# Seminar: Fitting an Antibody to an MmcQ/YjbR Family Protein

Our target is an MmcQ/YjbR family DNA-binding protein from Bacteroidales, and the sequence shown may be one domain of it. The binder is an antibody Fv, one heavy-chain and one light-chain variable domain. Residues are numbered sequentially along each chain as shown, not by an antibody scheme.

Target sequence: MVIFTESLNIEEVRDYCLAKPFVTEDMPFGDGYVTFRIAGKIFCCLPLARGRIVQLKWNPDEFDDVVETYSYVCQAWHWHKRHMIQFDFDESPIPDSVVQMLIDRSYQYVKGRLTKRQKAELGL

Starting design: VH: QVQLVQSGAEVKKPGASVKVSCKASGYGVNYLIIHWVRQAPGQGLEWMGRIHASHGNTKYAPRLQDRVTMTRDTSTSTVYMELSSLRSEDTAVYYCASTDGAFYYWGQGTTVTVSS VL: DVVMTQSPLSLPVTLGQPASISCKSSQSLLFSNGKNYLNWFQQRPGQSPRRLIYQASNRAPGVPDRFSGSGSGTDFTLKISRVEAEDVGVYYCLQSLEEPRLFGQGTRLEIK

This is the structural model for those sequences.
Amino acid sequence: MVIFTESLNIEEVRDYCLAKPFVTEDMPFGDGYVTFRIAGKIFCCLPLARGRIVQLKWNPDEFDDVVETYSYVCQAWHWHKRHMIQFDFDESPIPDSVVQMLIDRSYQYVKGRLTKRQKAELGL
Amino acid sequence: QVQLVQSGAEVKKPGASVKVSCKASGYGVNYLIIHWVRQAPGQGLEWMGRIHASHGNTKYAPRLQDRVTMTRDTSTSTVYMELSSLRSEDTAVYYCASTDGAFYYWGQGTTVTVSS
Amino acid sequence: DVVMTQSPLSLPVTLGQPASISCKSSQSLLFSNGKNYLNWFQQRPGQSPRRLIYQASNRAPGVPDRFSGSGSGTDFTLKISRVEAEDVGVYYCLQSLEEPRLFGQGTRLEIK
């Protein structure tokens, strides 16, 4: 690990998402809203017009645990309760490793919920 | 844009409780972290605590944690701050405040007067 | 707890002249992400506070460019390049690094 300079910026968060296997990027809600998907399913959204907010698809069974563990995590606006979390990494002091870990958990959750067909098509 | 509107002024006797409301317009309070800050006459600002409206988790200032309770009602986009066992030194203007990215919103303030 | 100390507590200023307010924290507000979690608020007489500066130097939306913030670690400064009559009020620093969030004592800016 290297932590010698700046915190993650929004472009680095975008790059982190895109570096994951099978990830695509689109803007389904117009400019200023970037969405990252695996096999068409959203795991991360960046509503860029609203500061440095990261929204992550989340296992609803783990929602209570994550919001209790991380004081800066809350329910994401415009999404179904418990199925999407969000945090503002500009407003809150969030370690870069935690940002990356939360993104990783979201990606793995959505990847694990792909259909058998989708998993087979991706060699999973 | 968020607007925070608070309940009206209160006059209380020592030993009573007060419950101040803060209603969010716009996106609703469910997506906000609502902080409560009070200001005694001629004094500075004192952070009392905050509530995550989406899940109800709270953190209170240690000086007040035995007497303060924050709750929310998601159906009305409203959070509440209740302060019990009131003393004359609790006389203050009570503000709710929140952030939405770089924006910071404050309620208009609620004057609570504690007098015998 | 991270204690915030402001100076001066009273700041009389001639209209059109610069003003400078100091805020010192008992612990560094520089987080591992490279950001300083220090805010400046303005409270005009009879009004709610409003945020002027976040992360030590970022001007909040709608704040005039005559307001600027600087500093890092434990020492922070709010500057007003040219004081106007509407700038009368009390200025507070606030650390948002940890809870409890603590304000400085306030600096009363007055026109002399």

Structures and binding calls alike are computed from models, not measured, so whether any of these designs really binds is unknown.

How does the starting design sit? The heavy chain covers target residues 67 to 78 and reaches R50. Its Y27 packs on target R50 and H78, Y31 on W77, and H55 on V67. H52 and S54 hydrogen-bond to the target backbone at S71 and Q75. In the third loop, T99 packs on target E91 and D100 forms a salt bridge with target R50.

The light chain takes the 89 to 95 stretch, which mixes acids and prolines. Its K35 pairs with target D90 and R51 with E91, while F31, Y37 and L97 pack around P93. This is our first parent sequence.

## Heavy-chain D100->R with light-chain R101->S

This variant pairs a charge reversal in the third heavy-chain loop with a smaller side chain in the third light-chain loop. It is predicted to destabilize the complex, by a large margin, and the parent sequence stays. In the parent, heavy-chain D100 holds a salt bridge with target R50, while light-chain R101 only grazes E91. The variant gives no reliable pose, so its contacts can't be read. A likely reason is charge: arginine facing arginine should repel.

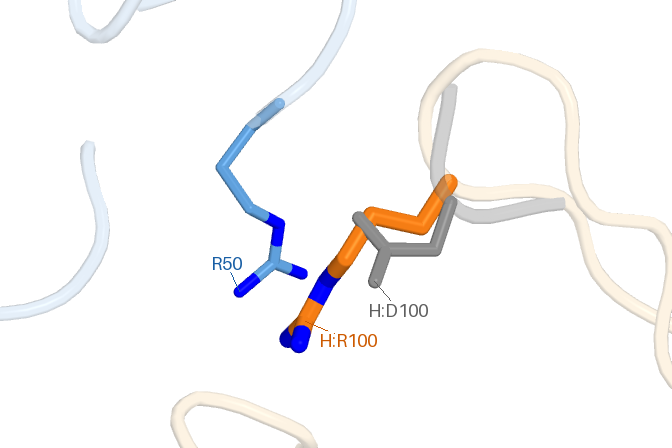
Heavy-chain D100->R laid onto the earlier design's pose, near target R50; the old side chain is gray, the new one orange and the target's residues blue. These views use one predicted model apiece and draw its polar contacts as dashes; only those that persist from model to model count as bonds in the text.

## Heavy-chain A102->Y with light-chain Y54->R

Here a small residue in the third heavy-chain loop becomes aromatic, and a light-chain framework tyrosine becomes basic. The predicted effect is positive, and both mutations enter the parent sequence. Neither old side chain has a steady target contact. Now heavy-chain Y102 packs on target R50, and light-chain R54 forms a salt bridge with D90, though it also sits near the like-charged R52. Opposite charge probably helps at D90, but the two mutations arrive together and can't be ranked.

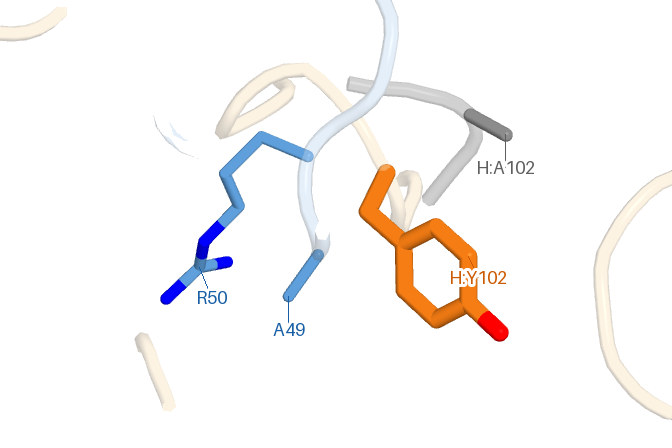
Heavy-chain A102->Y, with target A49 and R50.

## Heavy-chain L32->G with heavy-chain H52->N

One mutation strips a side chain from the first heavy-chain loop; the other swaps histidine for asparagine in the second. By the model, this variant is more likely to bind, and both changes are kept. N52 retains the hydrogen bonds to the target backbone at S71 and V73 but gives up packing on S71 and C74. G32 merely brushes C74. Nearby, S54 now packs on C74, and H55 on D64 and E68. Against that, Y27 loses R50 and Y31 loses W77. Asparagine's polarity plausibly suits the exposed backbone, yet the mixed contacts don't fully explain the gain.

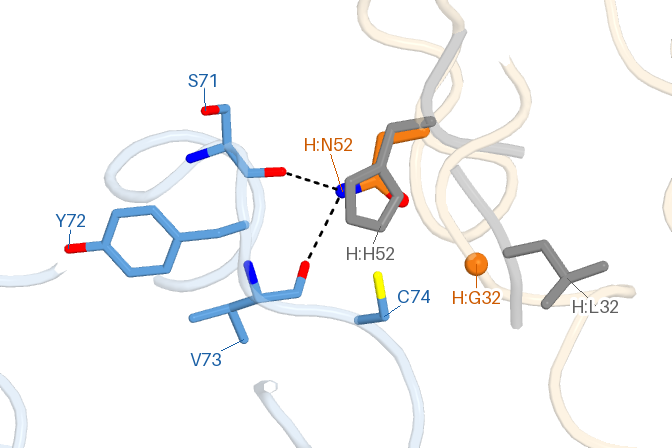
Heavy-chain H52->N and L32->G, with target S71, Y72, V73 and C74.

## Heavy-chain R50->W with heavy-chain T99->I

Next, a binder arginine in the second loop becomes tryptophan, and a threonine in the third becomes isoleucine. The variant is predicted to diminish binding strongly, so the parent sequence is unchanged. W50 does pack on target S71, where the arginine hardly reached. But I99 loses T99's contact with E91, I33 comes off C74, and N52 and N57 drop hydrogen bonds to the backbone of S71 and V67. Perhaps the bulky tryptophan disturbs its neighbors, though T99->I could share the blame.

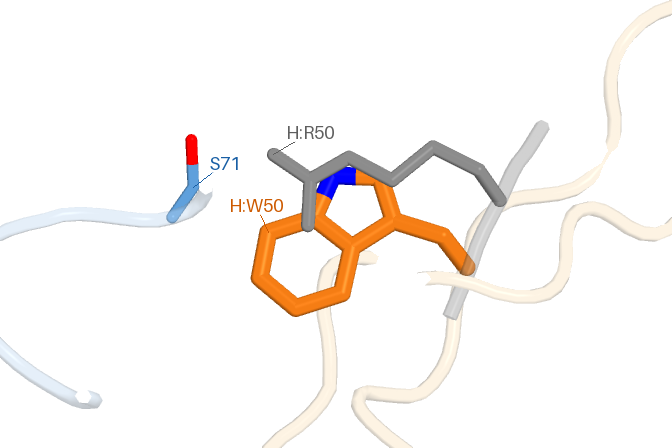
Heavy-chain R50->W, with target S71.

## Heavy-chain I33->L with heavy-chain T99->I

T99->I returns, now beside a subtle swap in the first loop. The predicted effect is negative, plainly but not drastically, and neither mutation is kept. I33 packs on target C74; L33 only skims S71. I99 again has little hold on E91, and N57 loses its hydrogen bond to the V67 backbone. Isoleucine and leucine are equally greasy, so shape may be what matters at 33.

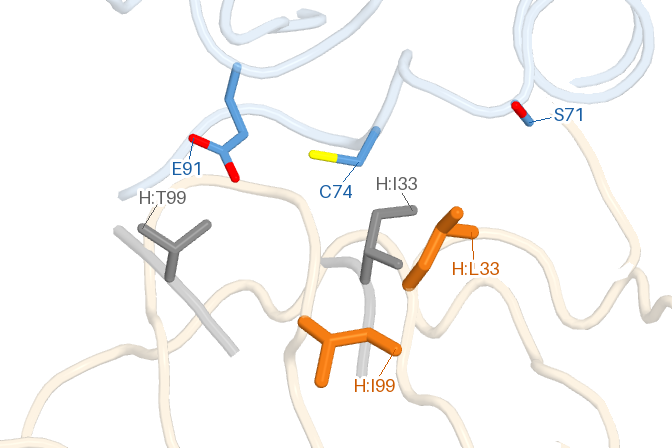
Heavy-chain I33->L and T99->I, with target S71, C74 and E91.

## Heavy-chain I33->L with heavy-chain Y104->W

What if the same leucine comes with a larger aromatic at 104? This variant is less likely to bind, by the model, and the parent sequence holds. W104 gains a hydrogen bond to target E91, which Y104 scarcely meets. L33 once more gives up C74. The new hydrogen bond evidently doesn't make up the difference, and the lost packing is a reasonable suspect, though no variant tests I33->L alone.

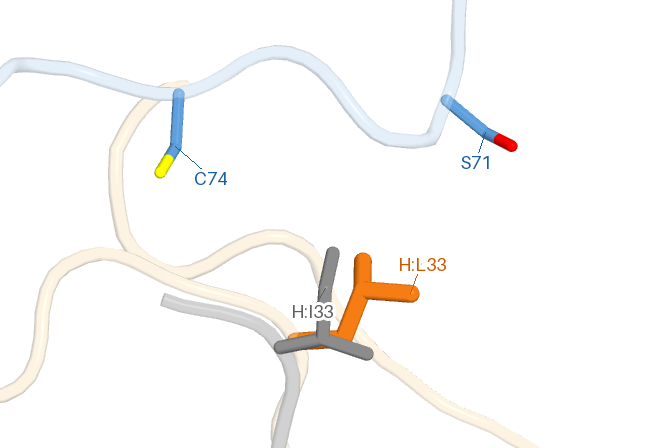
Heavy-chain I33->L, with target S71 and C74.

## Heavy-chain Y27->L with heavy-chain F103->E

This pair trades an aromatic for an aliphatic in the first loop and a greasy residue for an acid in the third. It is predicted to stabilize the complex, and the parent sequence takes on both mutations. L27 keeps the packing on target W77 and H78. E103, like F103, has no steady target contact. The change shows up next door: the backbones of D100 and G101 now hydrogen-bond to target R50 and R52, while Y102 loses G51. Those new hydrogen bonds may account for the gain, but which mutation brings them is unclear.

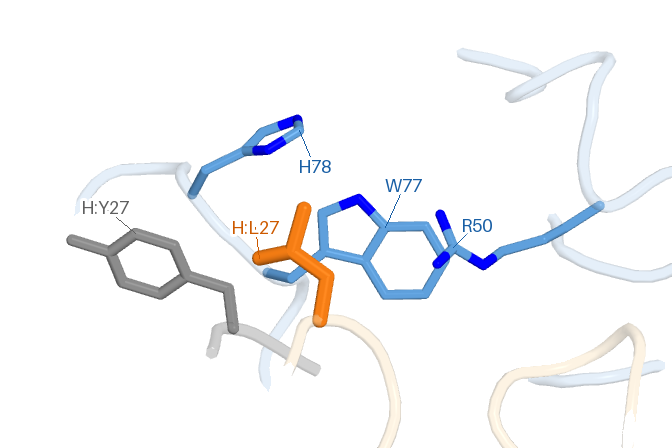
Heavy-chain Y27->L, with target R50, W77 and H78.

## Heavy-chain N57->D with heavy-chain G101->Y

Now an amide becomes an acid, and a glycine becomes a tyrosine. The variant is predicted to destabilize the complex severely, and both mutations are dropped. N57's hydrogen bond to the V67 backbone vanishes, with no steady contact from D57. Y101 only glances off R50, G51 and D88, and the backbone hydrogen bonds at 100 and 101 are gone. Tyrosine's bulk may be too much where glycine lies close to the target.

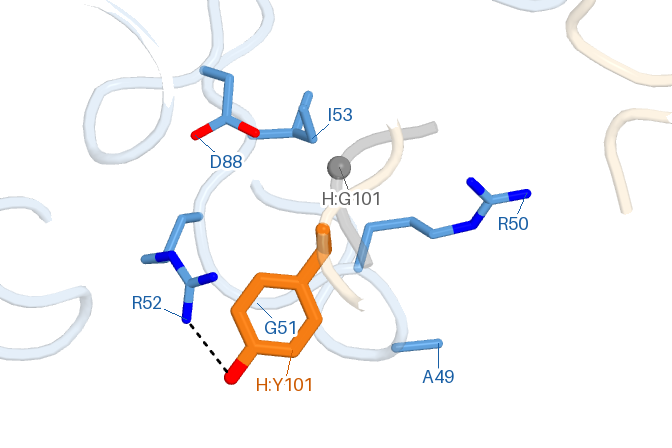
Heavy-chain G101->Y, with target A49, R50, G51, R52, I53 and D88.

## Heavy-chain L27->Y with light-chain Y37->T

One mutation restores the original heavy-chain tyrosine; the other trims a light-chain aromatic. The predicted effect is strongly negative, and the parent sequence stands. No trustworthy pose emerges, so we know only what was at stake: L27's packing on target W77 and H78, and Y37's hydrogen bond to the S92 backbone with packing on S92 and P93. Threonine offers far less surface to a proline, a possible reason, but the pair doesn't separate the effects.

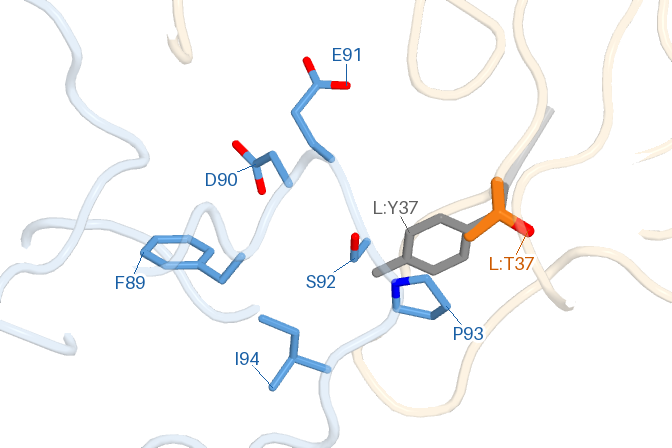
Light-chain Y37->T, with target F89, D90, E91, S92, P93 and I94.

## Heavy-chain D100->G with light-chain L97->P

Here the acid at 100 disappears altogether, and a light-chain leucine becomes proline. Binding is predicted to drop sharply, and nothing is carried forward. G100 just touches target R50 and W77, without the salt bridge or the backbone hydrogen bond. P97 still packs on P93. Y102 gains G51 and Y37 gains E91, but L27 leaves W77 and G101 loses R52. Losing the negative charge opposite R50 is the simplest explanation, though not an isolated one.

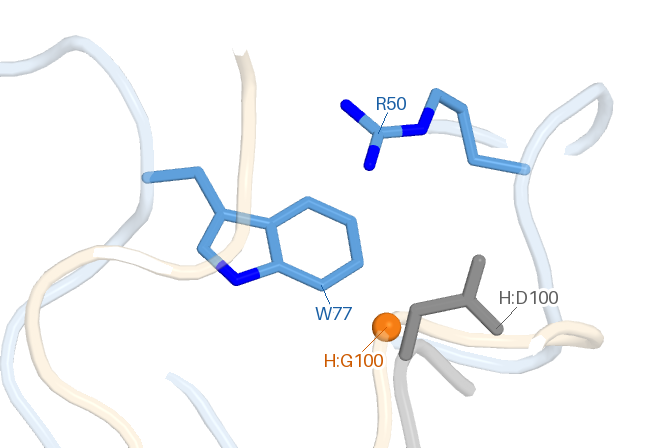
Heavy-chain D100->G, with target R50 and W77.

## Heavy-chain L27->I with heavy-chain Y104->T

Two trims this time, one in the first loop and one in the third. The model rates the variant less likely to bind, a plain loss, and the parent sequence remains. I27 packs on target W77 and H78 just as L27 does. T104 loses Y104's faint touch on E91. Elsewhere, the backbone hydrogen bond from D100 to R50 goes, as does light-chain R54's packing on R52. The direct contacts at 27 and 104 explain little here.

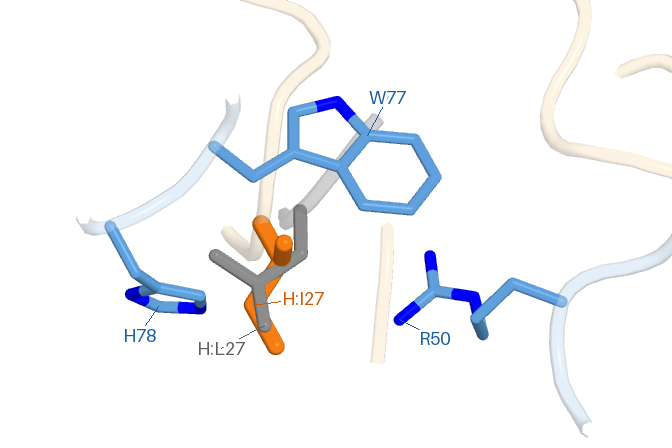
Heavy-chain L27->I, with target R50, W77 and H78.

## Light-chain Y37->T with light-chain L97->I

Threonine at 37 comes back, with both mutations now in the light chain. The variant is predicted to diminish binding by a wide margin, and neither is adopted. This pose is readable: T37 still packs on target P93 but loses S92, including the backbone hydrogen bond. I97 hardly meets P93, where L97 packs. Less nonpolar surface against the proline is a fair inference.

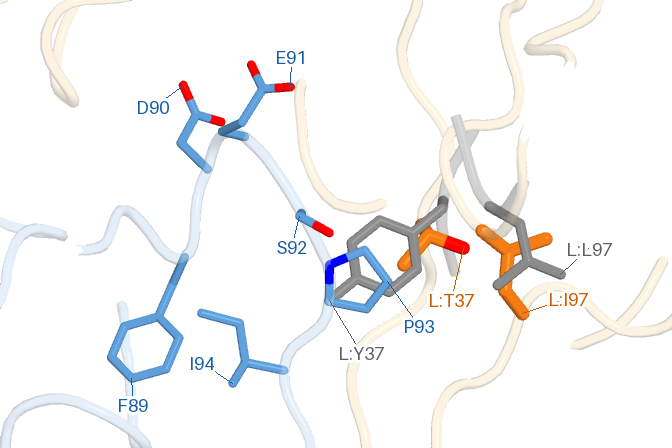
Light-chain Y37->T and L97->I, with target F89, D90, E91, S92, P93 and I94.

## Heavy-chain G101->D with light-chain S96->T

An acid near two target arginines sounds appealing. Even so, the predicted effect is strongly negative, and the parent sequence keeps its glycine and serine. D101 packs on target R50 but forms no salt bridge, and the backbone hydrogen bonds from 100 and 101 to R50 and R52 are lost. Light-chain N33 also loses the I94 backbone, while T96 barely grazes P93. Any side chain at 101 may cost room that glycine leaves free.

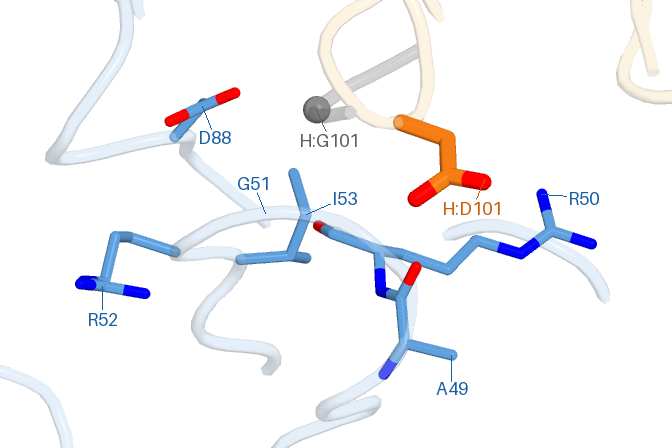
Heavy-chain G101->D, with target A49, R50, G51, R52, I53 and D88.

## Heavy-chain S54->N with light-chain R54->A

Both positions are numbered 54, one on each chain. The variant is predicted to destabilize the complex badly, so both residues stay as they were. In the parent sequence, heavy-chain S54 packs on target C74 and Q75 and hydrogen-bonds to the Q75 backbone; light-chain R54 has its salt bridge with D90. The variant's pose is too uncertain to read. Alanine certainly can't replace arginine's charge, which may contribute.

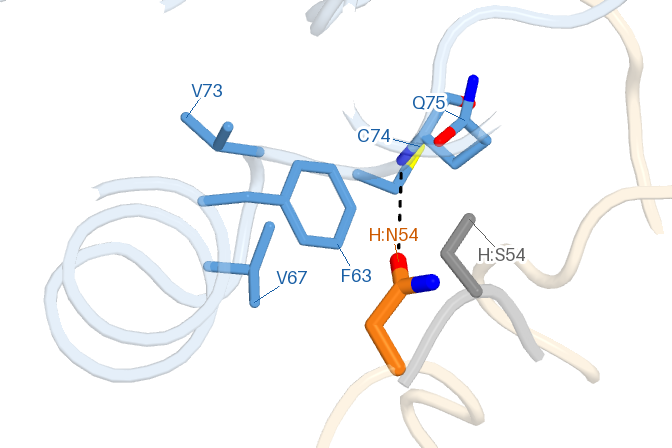
Heavy-chain S54->N, with target F63, V67, V73, C74 and Q75.

## Heavy-chain Y102->I with light-chain Y37->R

Two tyrosines go, one to an aliphatic and one to a base. By the model, this variant is much less likely to bind, and both tyrosines are retained. Yet I102 packs on target A49 and R50, and R37 hydrogen-bonds to the backbone of F89, D90 and E91 while still packing on P93. The losses are Y37's contacts with S92, L27's with W77 and G101's with R52. New contacts don't guarantee a better prediction, and these don't explain the size of the drop.

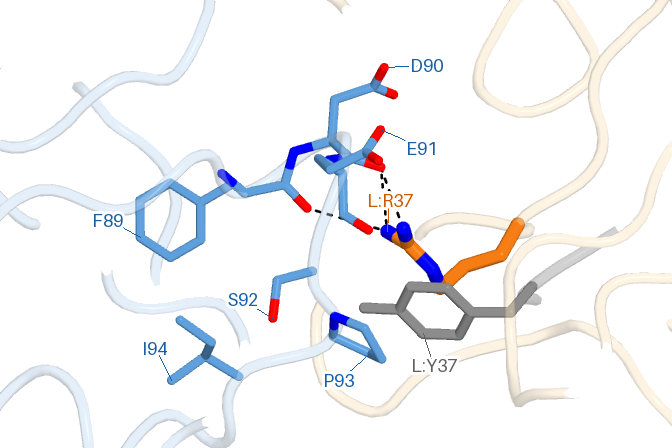
Light-chain Y37->R, with target F89, D90, E91, S92, P93 and I94.

## Heavy-chain N52->F with heavy-chain D100->L

Two polar residues become greasy ones. The predicted effect is negative, and large; the parent sequence is untouched. F52 packs on target S71 and Y72 but loses N52's hydrogen bonds to the S71 and V73 backbone. L100 packs on W77 and gives up the salt bridge with R50. S54 and H55 lose hydrogen bonds too. Nonpolar side chains can't replace that polar pairing, a likely part of the problem.

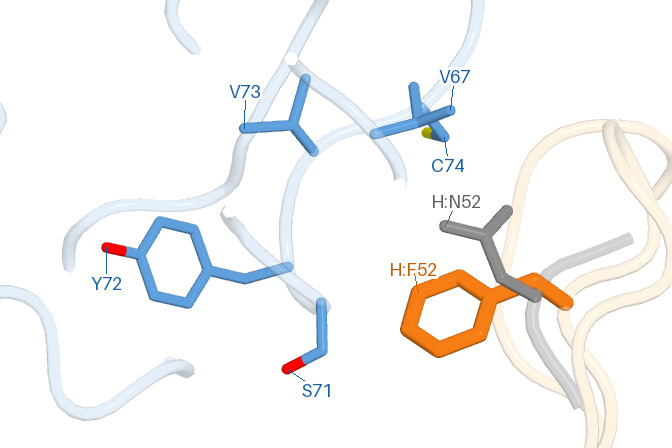
Heavy-chain N52->F, with target V67, S71, Y72, V73 and C74.

## Heavy-chain S54->N with light-chain S32->Q

Asparagine at 54 appears again, with a longer polar side chain in the light chain. The variant is predicted to diminish binding greatly, and neither mutation is kept. N54 preserves every listed contact of S54, and Q32 even packs on target P95. However, I33 comes off C74, and H55 trades E68 for the V67 backbone. Asparagine's extra size may shift these neighbors, but that remains a guess.

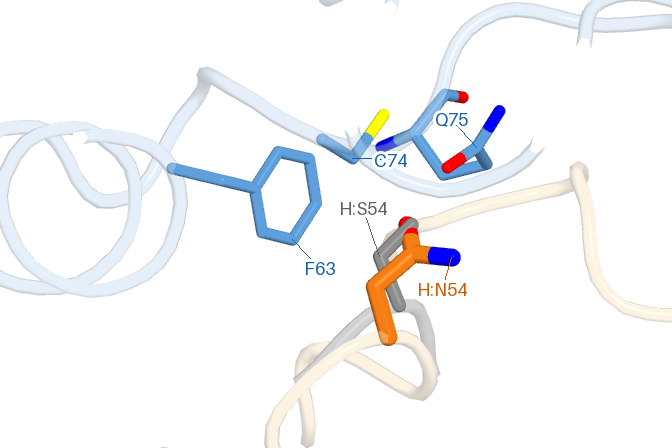
Heavy-chain S54->N, with target F63, C74 and Q75.

## The design that leads

The best design is the parent sequence formed at heavy-chain Y27->L with F103->E. It also carries heavy-chain L32->G, H52->N and A102->Y, and light-chain Y54->R. By the model, it is far more likely to bind than the starting design.

Final design: VH: QVQLVQSGAEVKKPGASVKVSCKASGLGVNYGIIHWVRQAPGQGLEWMGRINASHGNTKYAPRLQDRVTMTRDTSTSTVYMELSSLRSEDTAVYYCASTDGYEYYWGQGTTVTVSS VL: DVVMTQSPLSLPVTLGQPASISCKSSQSLLFSNGKNYLNWFQQRPGQSPRRLIRQASNRAPGVPDRFSGSGSGTDFTLKISRVEAEDVGVYYCLQSLEEPRLFGQGTRLEIK

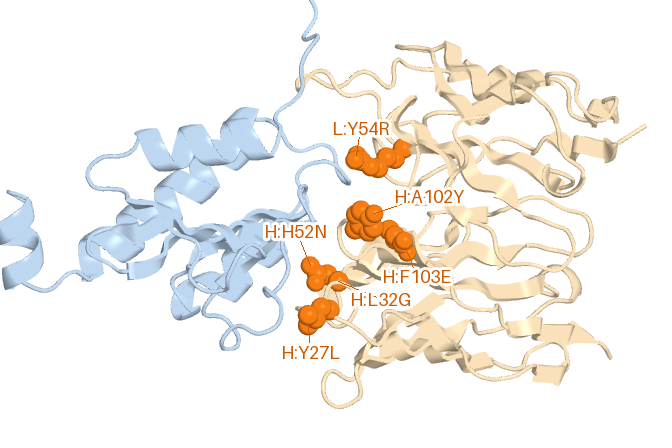
The whole final complex, with the target pale blue, the binder pale orange and side chains that differ from the start shown as orange spheres.

## What this target wants from a binder

First, the predictions favor an acid facing target R50. Heavy-chain D100 fills that role, and arginine, glycine and leucine there all come with large predicted losses, though always beside a second mutation. Next to it, glycine at 101 looks preferable: tyrosine and aspartate both fare far worse, again in pairs.

Second, they favor compact polar side chains along the target backbone from V67 to Q75. Heavy-chain N52, S54 and N57 serve there. Phenylalanine at 52, asparagine at 54 and aspartate at 57 all sit in poor variants. Beside them, isoleucine at 33 seems a better match for C74 than leucine, and leucine at 27 suits W77 and H78, although similar contacts there don't always mean similar predictions.

Third, the acidic, proline-rich stretch calls for two kinds of light-chain side chain. Basic K35, R51 and R54 pair with target D90 and E91, while F31, Y37 and L97 pack on the prolines. Tyrosine at 37 looks especially valuable, since threonine and arginine both accompany large losses.

What should you avoid? Reversing or erasing charge opposite R50, adding bulk at 101, and trusting a new contact without checking what its neighbors lose. Because mutations come in pairs throughout, treat each lesson as a lead to test one change at a time.